The target is a putative metalloprotease from Archaea.

Target sequence: MAGTQAKETGGEEGTLKITREAADFILTAAKNTYPAEFAGLLRKNAKGEVAEILVIPQTVYGEDFSSINFYNVPYTSRHSGSVHSHPTRNARPSRADLEFFRVTGKEHVISGYPYTPDAMRAYDSMGKPLLIKIV

Starting nanobody, numbered sequentially along the chain: QVQLQESGGGLVQPGGSLRLSCAASGSTSSIIIMGWYRQVPGKERELVATIMNNGYENFADSARGRFTISRGNAKNTVYLQMNNLKPEDTAVYYCWSLRLRRSLEDTWGQGTQVTVSS

Predicted structure:
Amino acid sequence: MAGTQAKETGGEEGTLKITREAADFILTAAKNTYPAEFAGLLRKNAKGEVAEILVIPQTVYGEDFSSINFYNVPYTSRHSGSVHSHPTRNARPSRADLEFFRVTGKEHVISGYPYTPDAMRAYDSMGKPLLIKIV
Amino acid sequence: QVQLQESGGGLVQPGGSLRLSCAASGSTSSIIIMGWYRQVPGKERELVATIMNNGYENFADSARGRFTISRGNAKNTVYLQMNNLKPEDTAVYYCWSLRLRRSLEDTWGQGTQVTVSS
């Protein structure tokens, strides 16, 4: 009887572990894109900690969907979830955010304004809160 | 700002195949994910398959192995190829897109009926 989350996380259940370096990157990216949202994909290191962020480019002047800048990223690369920022203090997922979660992985981070560590929130793919721990 | 037009639904016998198409128009340069959901009356809408602008594909367990998702040569078009269809696949299929402009925002198509019946 395979657990729904146990194979994917490899660590403490209900806790998203993130390296200090990855957390600092998220906070900086959120500040640099404000008031627009940034988004990215999360990748874990061998210890099961979120350690890399693959940034999804902001589309400012239109390329077609198929011509976006991901050709240099192996599309067979696995990612464990997503991250994005909110321009407000509300770090709860919207309906569109929940759909983003469902299609990008098992664990997700929202960085709310003013983009400090205590304003980051983590969620599972259904939008249920997870604990977040910077390691 | 994004409009989605589905086509390709219809009636098919068990074991048959259908190919759904979805063409996006409007502010399509900001779309980062397109895909398909389905809804059986009385149930919640459920994911079928998505494709990201980096080529990453995601499938629900019920679709994995029988359905494929692809982008067409025409810009901003995605296809859902459904093979070995079963009565349980009967649903309204909705195209869905997610864009990242100022915020993450999704758009839904009007839906196309797929009916698998003998």

All structures and binding effects here are predictions, not measurements, and could be mistaken.

The first variant combined S29G in the binder's CDR1 with T50P in CDR2, and its predicted engagement of the target fell below that of the starting design. Position 29 stayed at the fringe of the interface and P50 still lay against the target's V103, but the binder shifted and its N54 lost the target's F70. Proline may have strained the backbone, though the two mutations cannot be separated here.

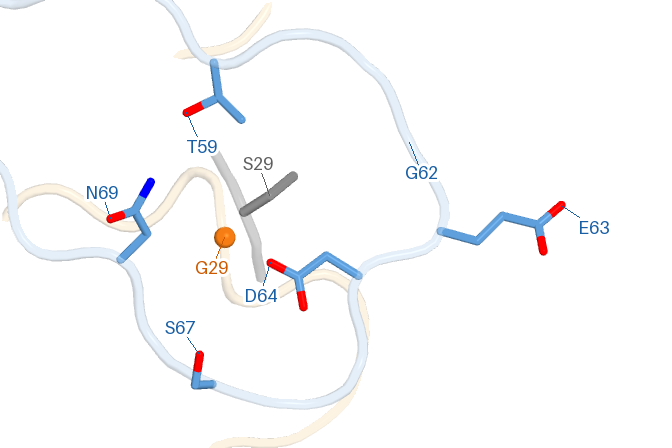
S29G, with the old side chain in gray, the new one in orange and target residues, including T59, S67 and N69, in blue. Only one of the repeated predictions is pictured each time, with dashes for its possible hydrogen bonds; a bond that most other predictions lack is treated as absent in the text.

Taken alone, W96Y in CDR3 gave a variant predicted to bind less tightly than the starting design. The tryptophan had spanned E99 and V103 on a target helix, whereas tyrosine reached only E99. The smaller ring probably left the hydrophobic valine less well covered.

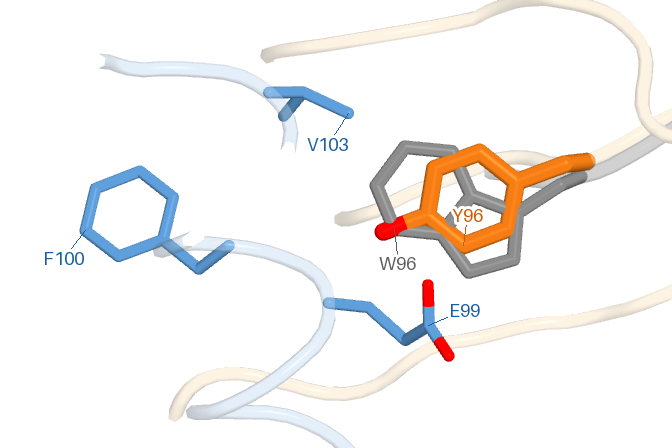
W96Y beside the target's E99, F100 and V103.

Per the model, N54I in CDR2 probably enhanced recognition of the target. Asparagine had rested against the target's F70, and isoleucine kept that contact while adding the target's P57. A branched hydrocarbon plausibly suits those nonpolar rings better than an amide does. Next door, the binder's N53 gave up F70 and gained a hydrogen bond to the P57 backbone, while the binder's L100 picked up the target's F38. This became the best design so far.

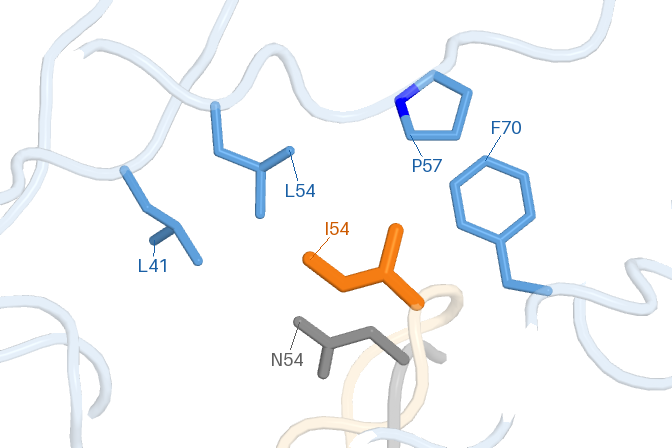
N54I among the target's L41, L54, P57 and F70.

Pairing N53F in CDR2 with S103H in CDR3 reduced predicted engagement relative to the N54I design. F53 still met the target's F65, but its side chain could not hydrogen-bond to the target's P57 backbone, and the binder's I54 lost that proline too. H103 made fuller contact with the target's E37 than serine had. The CDR2 losses offer a likely explanation, although neither mutation was isolated.

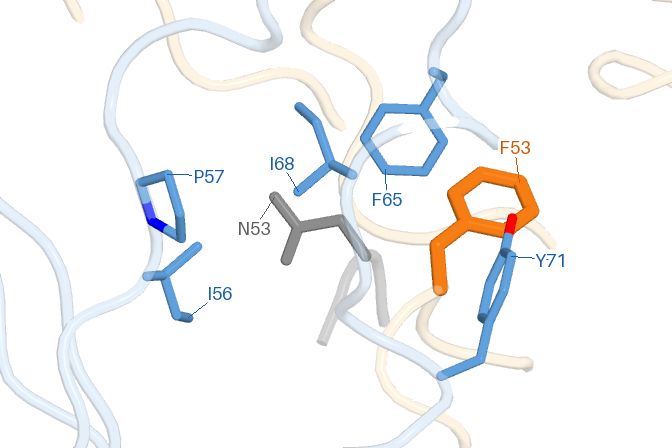
N53F with the target's I56, P57, F65, I68 and Y71.

On its own, N53M was expected to bind less tightly than the best design so far. Methionine lay against the target's Y61 and F65 but gave up the hydrogen bond to P57. The binder's M52, I54 and R71 also lost their respective contacts with the target's I56, P57 and F65. This suggested that the small amide helped seat the surrounding residues.

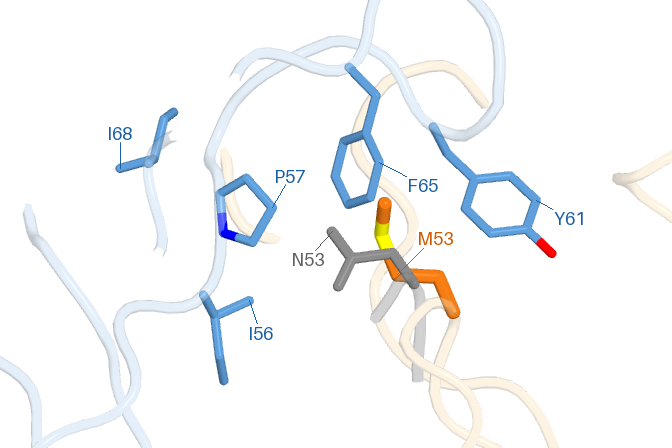
N53M near the target's P57, Y61 and F65.

In the model, L100Y in CDR3 probably impaired recognition. Leucine had nestled among the target's E37, F38, A39 and Q58. Tyrosine hydrogen-bonded to the target's I56 backbone, and its own backbone bonded to Q58, but the F38 contact disappeared. A compact aliphatic side chain seemed to fit here better than a long, flat ring, even one with a useful hydroxyl.

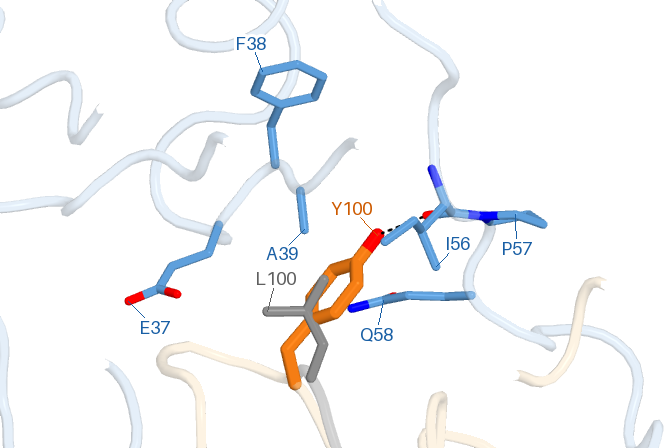
L100Y with the target's E37, F38, A39, I56 and Q58.

With S29H in CDR1, predicted engagement was comparable to that of the best design so far. Serine had only grazed the target's T59, while H29 formed a hydrogen bond to it through the binder's backbone. Such a bond needs no particular side chain, so the imidazole probably added little. The mutation was not kept.

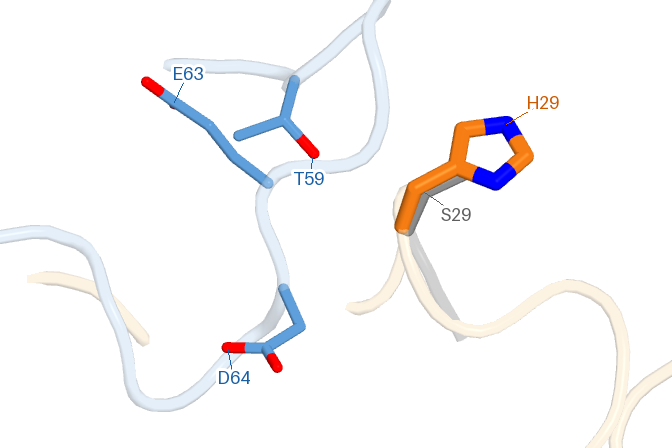
S29H beside the target's T59, E63 and D64.

A variant carrying S29F and the CDR2 mutation E57T was predicted to bind about as tightly as the best design so far. F29 made the same backbone bond to the target's T59 that histidine had. T57 drew back from the target's Y75, which glutamate had leaned on, and the binder's Y56 took up that contact. Both positions looked tolerant, though opposing effects could have cancelled, and neither mutation was retained.

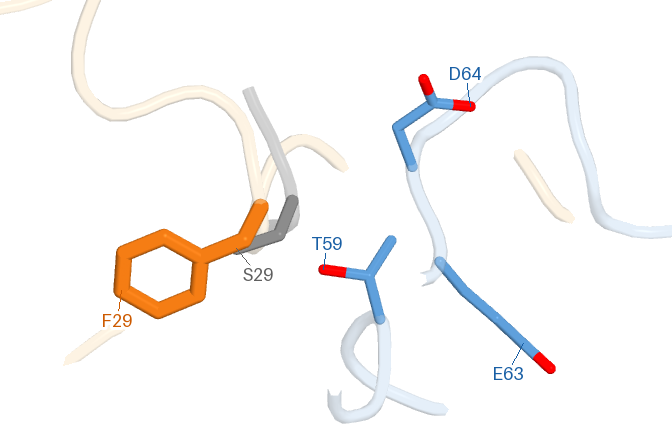
S29F beside the target's T59, E63 and D64.

According to the model, I54N together with E57P severely impaired recognition. The restored asparagine touched the target's F70 and hydrogen-bonded to its V73 backbone but lost the target's P57, while the binder's new proline stayed against the target's Y75. The binder shifted, and its N53 lost the hydrogen bond to the target backbone. Undoing N54I presumably cost something, and a rigid proline may have added to the damage by reshaping CDR2.

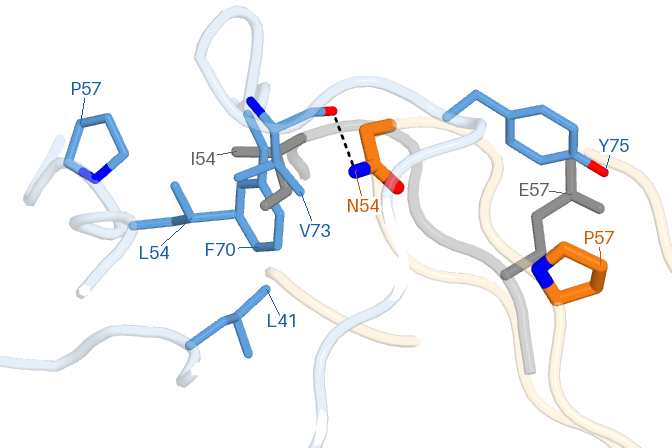
I54N and E57P with the target's L54, P57, F70, V73 and Y75.

Combining I33R in CDR1 with L98F in CDR3 cut predicted engagement sharply. Both original side chains had pressed against F100 on the target's helix. The variant could not be placed reliably on the target, so there were no new contacts to interpret. A charge beside that aromatic ring, crowding by the larger side chains, or both could have been responsible.

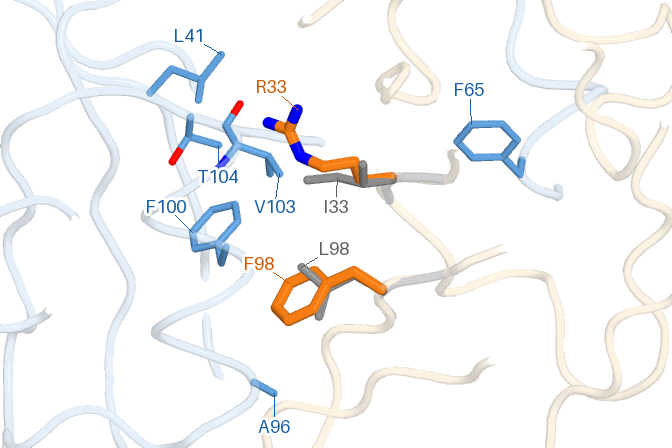
I33R and L98F laid onto the earlier design's pose, near the target's A96, F100, V103 and T104.

The CDR3 variant with R101G and L104P was expected to bind far less tightly than the best design so far. R101 had only skimmed the target, as glycine did in its place. L104, however, had sat against the target's H84 and F100, and proline exchanged these for E37 and D97. Losing that hydrophobic anchor is a plausible cause, but glycine and proline together could also have changed the loop's shape.

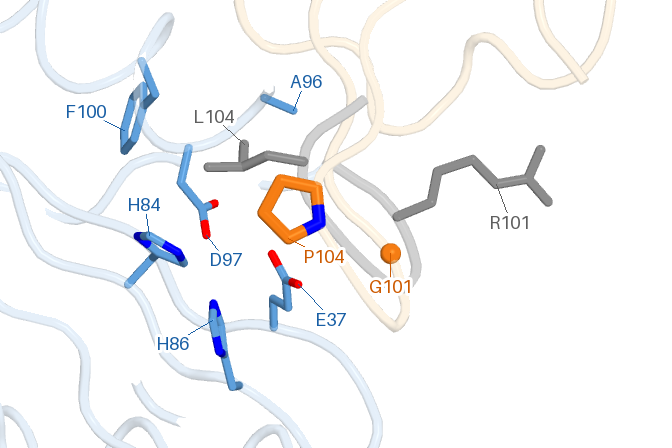
L104P and R101G with the target's E37, H84, D97 and F100.

As modelled, N58T in CDR2 probably left recognition about where it was. Asparagine had hovered at the edge of the target's R102 and V103, and threonine hydrogen-bonded to the V103 backbone. A bond at an exposed rim may gain little over one to water, which would explain the lack of benefit. It was not carried forward.

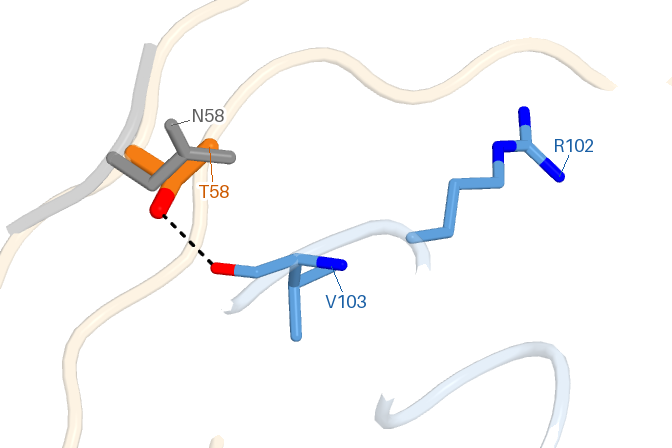
N58T next to the target's R102 and V103.

With N58L and R101Y together, predicted engagement improved over the N54I design. Leucine settled against the target's V103, turning a marginal contact into a hydrophobic one. Y101 remained as peripheral to the target's A36, E37 and Q58 as arginine had been. The contacts point toward the leucine, but neither mutation was tried alone, so the gain belongs to the pair. Both joined N54I in the best design so far.

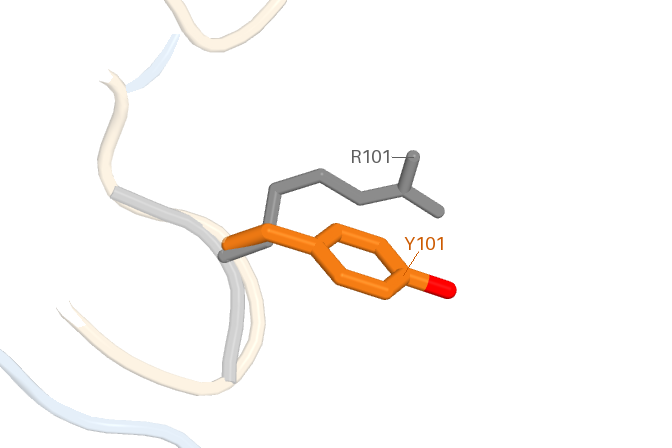
R101Y, with no target residue close enough to be drawn.

By itself, L104K gave a variant predicted to bind less tightly than this new best design. Lysine kept leucine's contacts with the target's H84, D97 and F100, formed salt bridges with E37 and D97, and hydrogen-bonded to H84. However, leucine's backbone bond to E37 was gone, and the binder's Y56 and L100 lost the target's L41 and F38, respectively. The salt bridges may not have repaid the cost of stripping water from a charge beside F100.

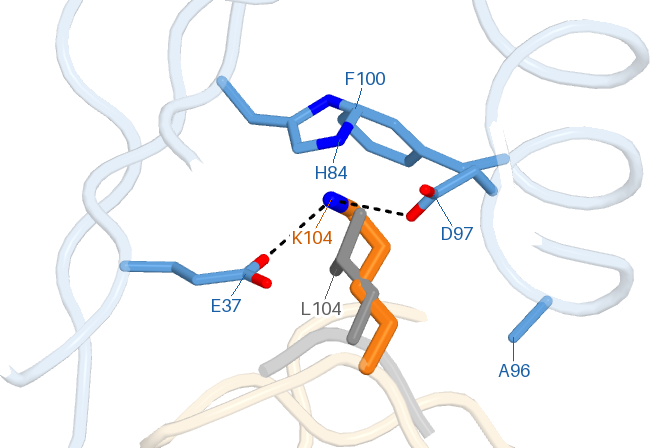
L104K among the target's E37, H84, D97 and F100.

Per the model, M52F in CDR2 probably weakened recognition. Phenylalanine preserved methionine's contacts with the target's L41 and I56 and added T104, and neighboring binder residues gained contacts as well. The contacts therefore do not explain the result, though a rigid ring may fit this surface less comfortably than flexible methionine.

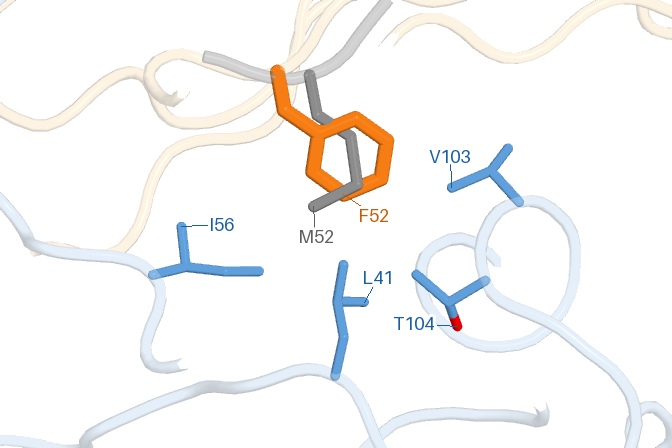
M52F with the target's L41, I56, V103 and T104.

N53K reduced predicted engagement relative to the best design so far. Lysine stayed against the target's F65 but lost I68 and the hydrogen bond to P57, and it formed no salt bridge with the nearby acidic residues. The binder's M52 also let go of the target's I56. As with phenylalanine and methionine, a larger side chain seemed unable to replace the asparagine's hold on the target backbone.

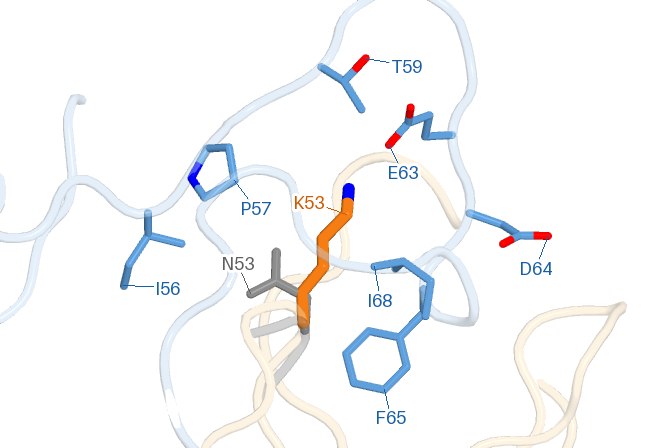
N53K near the target's P57, E63, D64, F65 and I68.

The best design overall carried N54I, N58L and R101Y, and was predicted to bind better than the starting nanobody, with a confidently modelled interface.

Final sequence: QVQLQESGGGLVQPGGSLRLSCAASGSTSSIIIMGWYRQVPGKERELVATIMNIGYELFADSARGRFTISRGNAKNTVYLQMNNLKPEDTAVYYCWSLRLYRSLEDTWGQGTQVTVSS

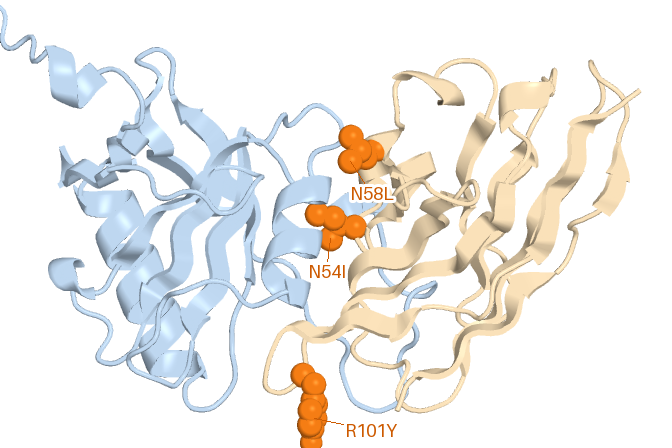
The final complex, with the target in pale blue, the binder in pale orange and the side chains that differ from the start as orange spheres.

The predictions favor a binder that covers this target's nonpolar surfaces with well-fitted hydrophobic side chains and adds a few precisely placed polar contacts. Along the target helix, the binder's I33, L98 and L104 surrounded F100, L47 and L58 covered V103, and W96 lay against E99. Tryptophan was preferred to tyrosine at 96, and leucine to lysine at 104. The binder's Y37 hydrogen-bonded to the target's E99 and its D106 paired with R95, though neither was varied.

Elsewhere, the predictions favor flexible methionine at binder position 52 against the target's L41 and I56, asparagine at 53 to bond to the P57 backbone, isoleucine at 54 to cover that proline, and leucine at 100 beside F38 and A39. The binder's I31, M34, I51 and R71 enclosed the target's F65 and were also untested. Position 29 looked permissive, and Y101 contributed little direct contact.

The models argue against larger side chains at binder position 53, aromatic rings at 52 or 100, and added positive charge near the target's F100. Prolines at 50, 57 and 104 deserve caution, although each was tried only alongside another mutation. Extra hydrogen bonds and salt bridges did not reliably improve predicted binding, especially when they came at the expense of existing hydrophobic contacts.